# Designing a minibinder against a DUF664 protein

The target is a DUF664 domain-containing protein from Glutamicibacter.

Target sequence: MHTEIPDLLDALGDSRSLLREAYVDLDEQGFTHRPHPGGPSLQDPLRLAIELELGWCALITHGERAQDTQPSVATASSLTAALQQYALVAAATDALISSLTVFDRRLSVPPTPWTPPGSTWSLRRVIAHLITQTAFQAGQAQTLRAGLAAAASGS

Starting minibinder: SNLEVLEYLILKLSEDKHAILVKVKKEGEEPIYALISFEKEGDKSIIDVESSGGSLSKEDIIEIIAKVLNLSEEEVEKLKKTAKIEFKKVN

Folding the sequences together gives this model.
């Protein structure tokens, strides 16, 4: 039981690595390109992953998420800056989670499409949520990246 | 790129405001400090703090936090009186 958190942090790290793979050898044009009008660019999955970790770190430190809070961190417009932000946020998340000593603490969580109002989660459930949502963004990013490679070779 | 966390410090600045200061290193570079703050009903910030690669004293840490987070004199005095500033080593 006491070793569970390191395993979960490793899994979160794996999901972050999957996300980062989408950005290897990417240039700034690829980072900002929107293949479909009104659709996402590769900026979006990385920004959402950063916001995910910041939002849940805030919840962990306060024990609840109060009202809607608008992300205050300026969205990095460059790939280099966004990757640096992500590395720093990831370091902070891991440090925060590693500092925790009460693993069965119940946290009041905001409603989601499948989570009723008033729900509480354990810390392990919060970490599992970080893993699943980071992996989701990784999948979105890898799909967008594959689309860039196909477009580049299609001519 | 991968950043190795060398040390971290978690601070309760007020009931509604917390911060995490991490000392991180990328292979082949000097360590830097980064400060991430969380307000319960407010902004969250990520701030890259330049350092000369040396360890920071308690006074240095308080000064950086006060400047970076624009703390009031009251918040600074509270931090000075209540902070148990001890970095936790990773591994």

All structures and binding effects described here, however plausible, are computed rather than measured.

## Binder strand 4

If you make N2D, S45E and S55E in this binder, predicted binding goes up. On strand 4, S45 only grazes target S72, whereas the longer E45 lies against target A58, H62 and T69 and hydrogen-bonds to H62. The binder shifts, and its I47 forms a backbone hydrogen bond with target S72. Loop residues D2 and E55 make no lasting contact. E45 plausibly contributes, but all three replacements pass together into the parent sequence, the best design so far.

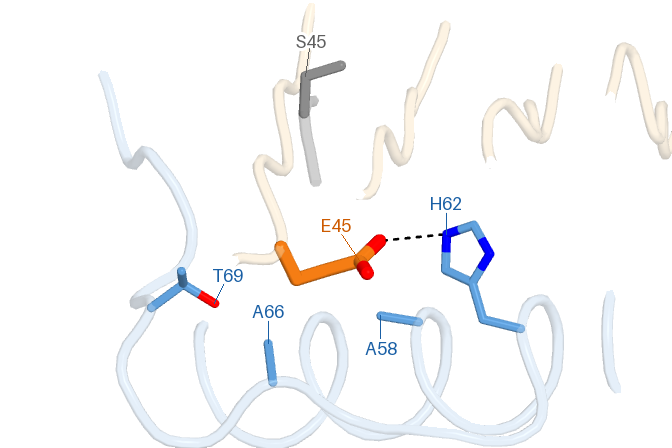
S45E near target A58, H62, A66 and T69, with the old binder overlaid on the new pose (old side chain gray, new orange, target blue). Here and below, any dashes link polar atoms that lie close in one sampled model; some don't hold up in repeat predictions, and the text doesn't count them.

In the event of E27D, E30D and E45M, predicted affinity decreases. The two loop positions stay clear of the target. M45 loses the glutamate's packing and hydrogen bond, and the binder docks differently. Position 45 is the likeliest cause, and the parent sequence stands.

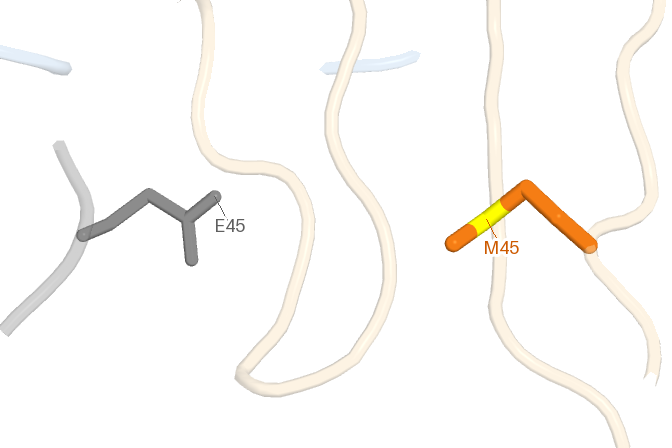
E45M, with the old binder overlaid on the new pose and no target residue within drawing range.

What is modeled next is E45L alone, and it appears to impair binding severely. The binder again docks differently, leaving L45 without a steady partner. Leucine can pack but has no polar tip, so the result suggests that this site needs more than hydrophobic bulk. E45 stays.

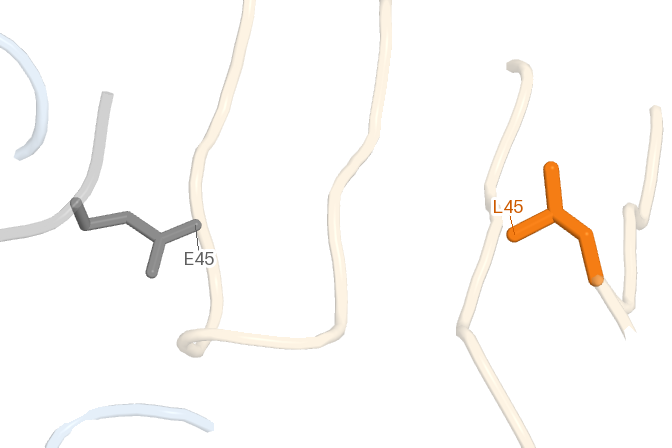
E45L, with the old binder overlaid on the new pose and no target residue close enough to show.

## Around target T61 and H62

The E15D variant's predicted affinity is seemingly about the same as that of the parent sequence. Either acidic side chain in this loop only brushes target H62, so shortening it has little to disturb. E15 is retained.

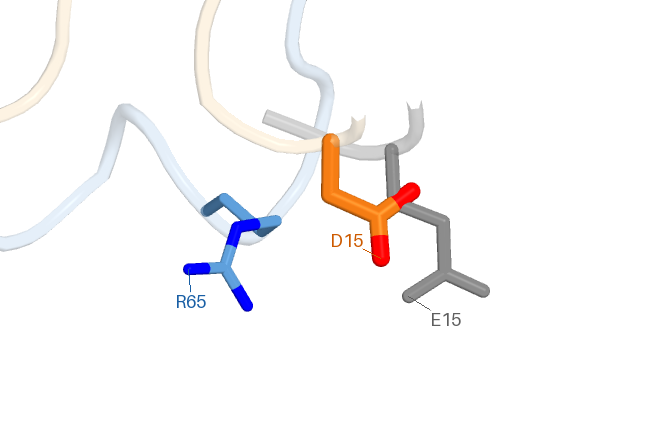
E15D beside target R65.

Per the model, H18R probably enhances recognition of the target. On strand 2, H18 packs against target T61 and H62, hydrogen-bonding to H62 and the T61 backbone. R18 keeps the packing but bonds instead to T61 and the backbone of target A58. Arginine's reach and multiple donors seem to suit this helix, even though binder E45 loses its bond to H62. R18 joins the parent sequence.

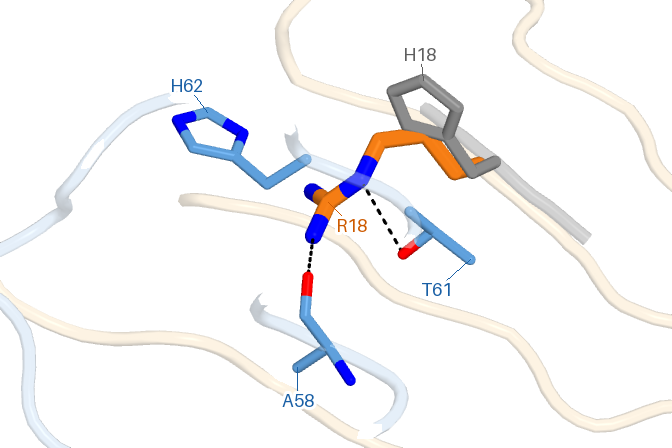
H18R with target A58, T61 and H62.

## Binder loops and position 45

Basically, D2L with E45A pushes predicted binding sharply downward. In the current parent sequence, D2 forms a salt bridge with target R20, while E45 rests on target A58 and makes backbone hydrogen bonds with target Q70 and S72. The variant docks differently and loses all of these. Alanine has the same backbone groups, so the glutamate side chain may help position the strand, although D2L could share the blame. Neither replacement is kept.

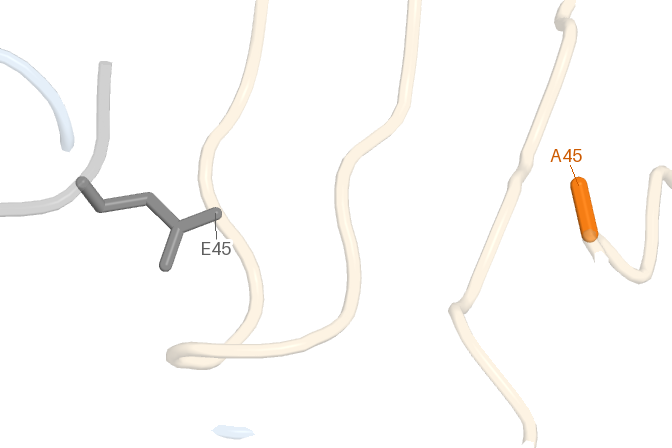
E45A, with the old binder overlaid on the new pose and no target residue near enough to draw.

If you make K26Q, predicted binding stays roughly put. Neither side chain at this loop position engages the target. Hydrogen bonds appear elsewhere, from binder R18 to target H62 and binder E45 to target T69, but bring no clear benefit. K26 remains.

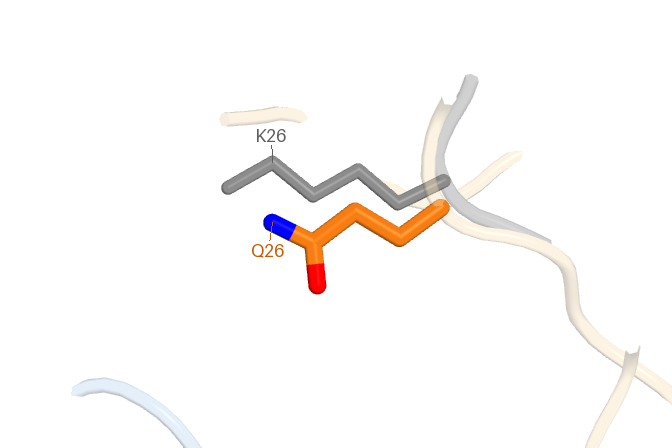
K26Q, with no target residue in range.

In the event of D2N, E15N and E45R, affinity is expected to fall steeply. No reliable binding arrangement emerges, so new contacts cannot be read. N2 removes the charge facing target R20, N15 removes a possible repulsion with target E64, and R45 reverses the charge on strand 4. Their effects cannot be separated, and all are discarded.

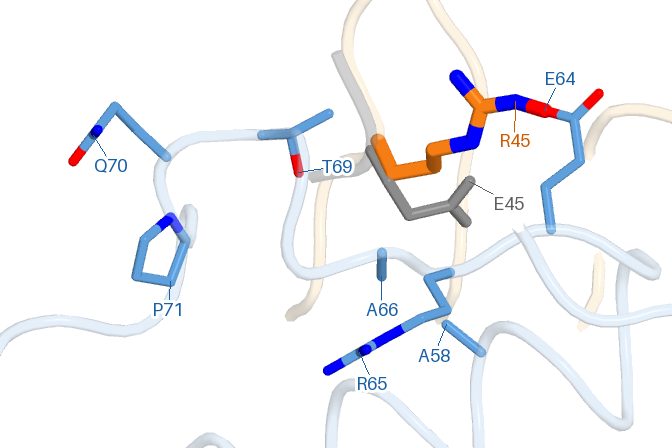
E45R with target A58, E64, R65, A66, T69, Q70 and P71.

## The binder's sheet and adjoining loops

The modeled combination of Y8Q, I10L and K40Y appears to impair binding greatly. On strand 1, Y8 covers target A95 and S99, and I10 meets target L96; on strand 3, K40 touches target T69. The variant docks differently, with Q8 and Y40 disengaged and L10 making a backbone hydrogen bond to target H62. Lost packing is a plausible cause, and the parent sequence is unchanged.

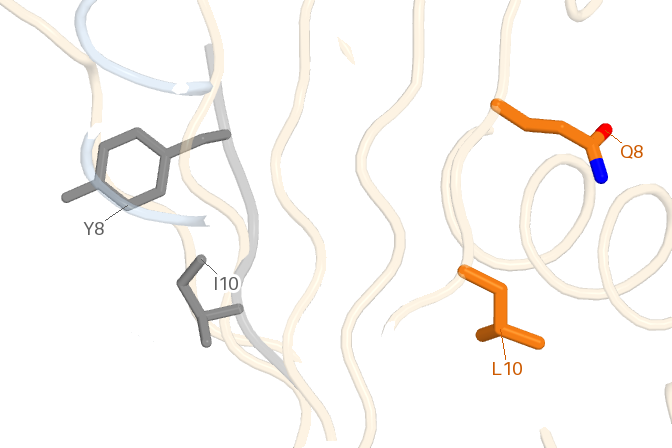
I10L and Y8Q, with the old binder overlaid on the new pose and no target residue within range.

With Y8F and D43E, computed affinity seems to match that of the parent sequence. F8 still covers target A95 and S99, suggesting that the tyrosine hydroxyl is dispensable. Loop residue 43 bonds to target Q70 backbone to backbone, which either acid can do. Neither replacement is adopted.

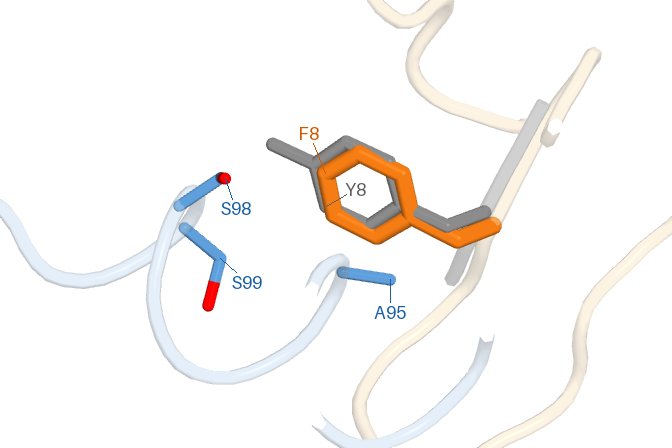
Y8F with target A95, S98 and S99.

Per the model, D2Y with V49A probably impairs recognition severely. Tyrosine cannot form the salt bridge to target R20, and alanine shortens a strand 4 side chain that lies against target L54 and L88. Either loss could matter, but no dependable complex is obtained. Both are dropped.

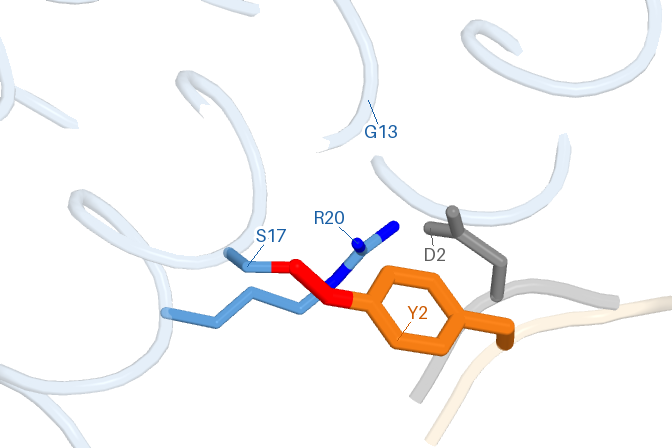
D2Y with target G13, S17 and R20.

Together, I20V, V22A and F38D drive predicted binding far downward. On strand 2, I20 contacts target C57, T61, A92 and L96, while V22 skims target A91, A92 and A95. On strand 3, F38 covers target C57 and A58. Shrinking two side chains and putting a charge on this largely nonpolar patch may explain why no reliable pose emerges. The parent sequence stands.

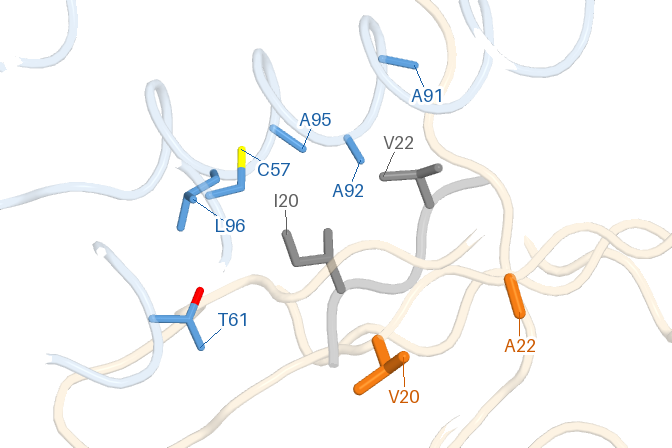
I20V and V22A with target C57, T61, A91, A92, A95 and L96.

If you make V5I, I20R and I36M, predicted binding drops steeply. V5 on strand 1 meets target A91, and I36 on strand 3 meets target L54 and A92. Their replacements remain hydrophobic, whereas R20 would bring a charge into isoleucine's snug site. That makes I20R the main suspect, though it is not isolated and the pose is uncertain. None is kept.

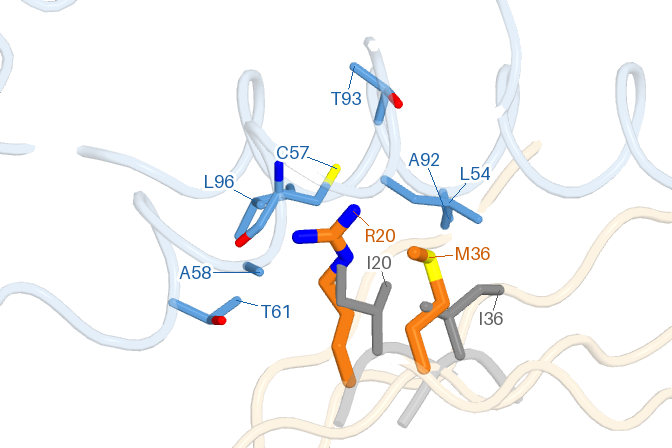
I20R and I36M, overlaid on the earlier design's pose, with target L54, C57, A58, T61, A92, T93 and L96.

In the event of D2N, E45Q and E55S, predicted affinity decreases greatly. N2 trades the salt bridge to target R20 for a hydrogen bond. Q45 merely grazes target S72, losing the backbone pairing, and position 55 stays out of contact. Binder I20 also loses target C57 and T61. Neutral amides may be poor substitutes for these acids, although three charges disappear at once. The parent sequence keeps all three.

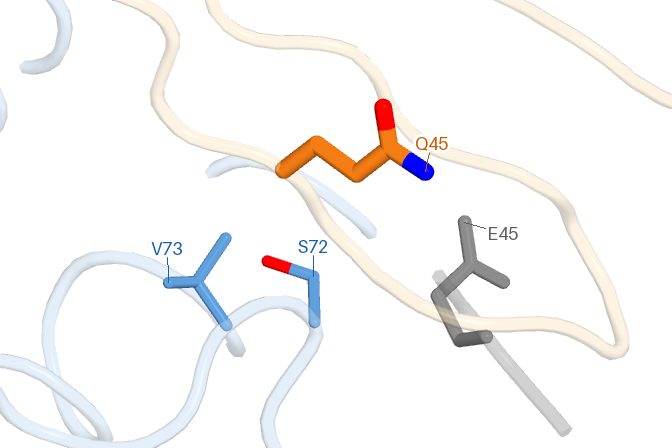
E45Q near target S72 and V73, with the old binder overlaid on the new pose.

Modeling S37G with E39K appears to enhance binding. Neither strand 3 position holds a target contact before or after. Neighboring binder I36 gains target V89, while binder E15 loses a backbone hydrogen bond to target H62. The contacts do not clearly explain the gain. Both replacements enter the parent sequence.

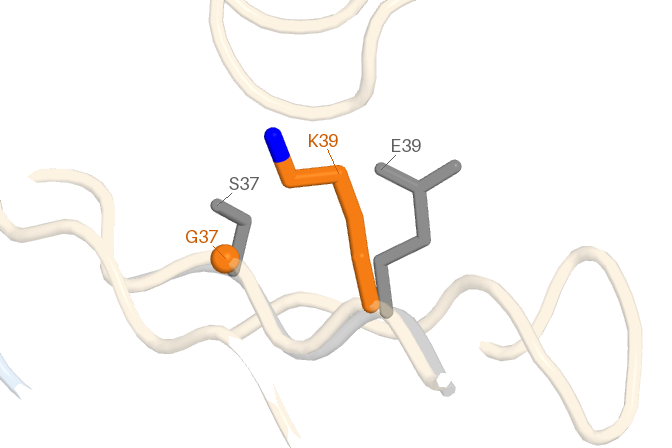
S37G and E39K, with no target residue close enough to draw.

Against this parent sequence, the I36L and F38L variant's predicted affinity is much lower. L36 keeps target L54 and A92 but exchanges V89 for C57. L38 keeps target A58 and loses C57, and binder R18 loses its hydrogen bonds to target A58 and T61. Both replacements are hydrophobic, so shape probably matters here. Neither is carried forward.

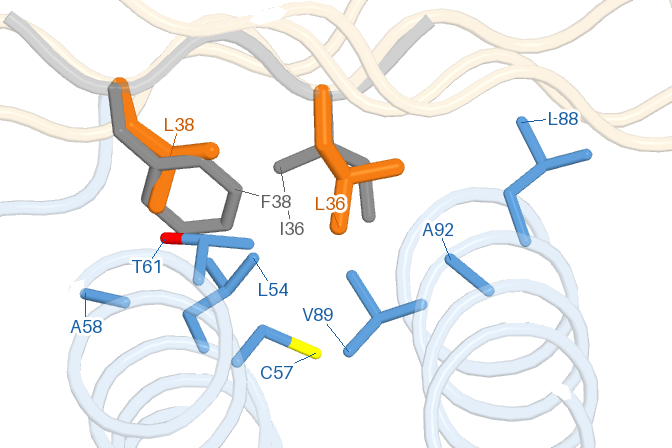
I36L and F38L with target L54, C57, A58, T61, L88, V89 and A92.

## What the target asks of a binder

The best design carries N2D, H18R, S37G, E39K, S45E and S55E. Its modeled interface is confident, and it is predicted to bind far better than the starting design.

Final sequence: SDLEVLEYLILKLSEDKRAILVKVKKEGEEPIYALIGFKKEGDKEIIDVESSGGELSKEDIIEIIAKVLNLSEEEVEKLKKTAKIEFKKVN

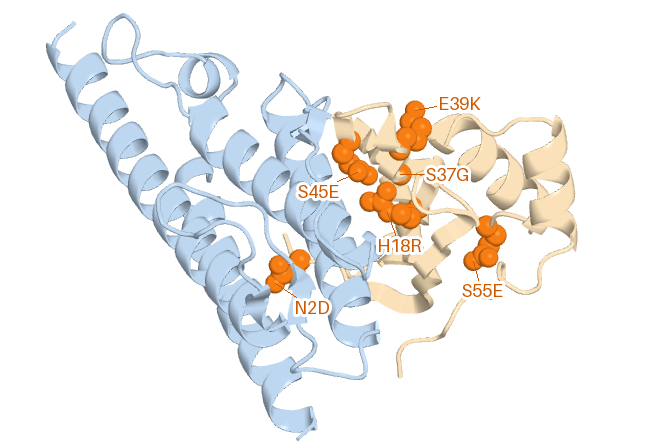
The final complex, with the target pale blue, the binder pale orange and side chains that differ from the start as orange spheres.

The predictions favor a close-fitting hydrophobic sheet against the target's helices. Binder I20, I36, F38 and V49 cover the patch around target L54, C57, A58 and A92, supported by binder L3, V5, I10 and A34. At position 8, either tyrosine or phenylalanine serves against target A95 and S99.

Around this patch, they favor arginine at binder position 18 for target A58, T61 and H62, and aspartate at position 2 for target R20. Glutamate is preferred at 45, within the stretch where binder D43, E45 and I47 pair backbones with target Q70 and S72.

The models argue against replacing E45, since every variant that does so fares worse, and against charged, smaller or reshaped side chains in the hydrophobic patch. Only E45L and H18R isolate a position with a clear predicted effect, so the other preferences are more tentative.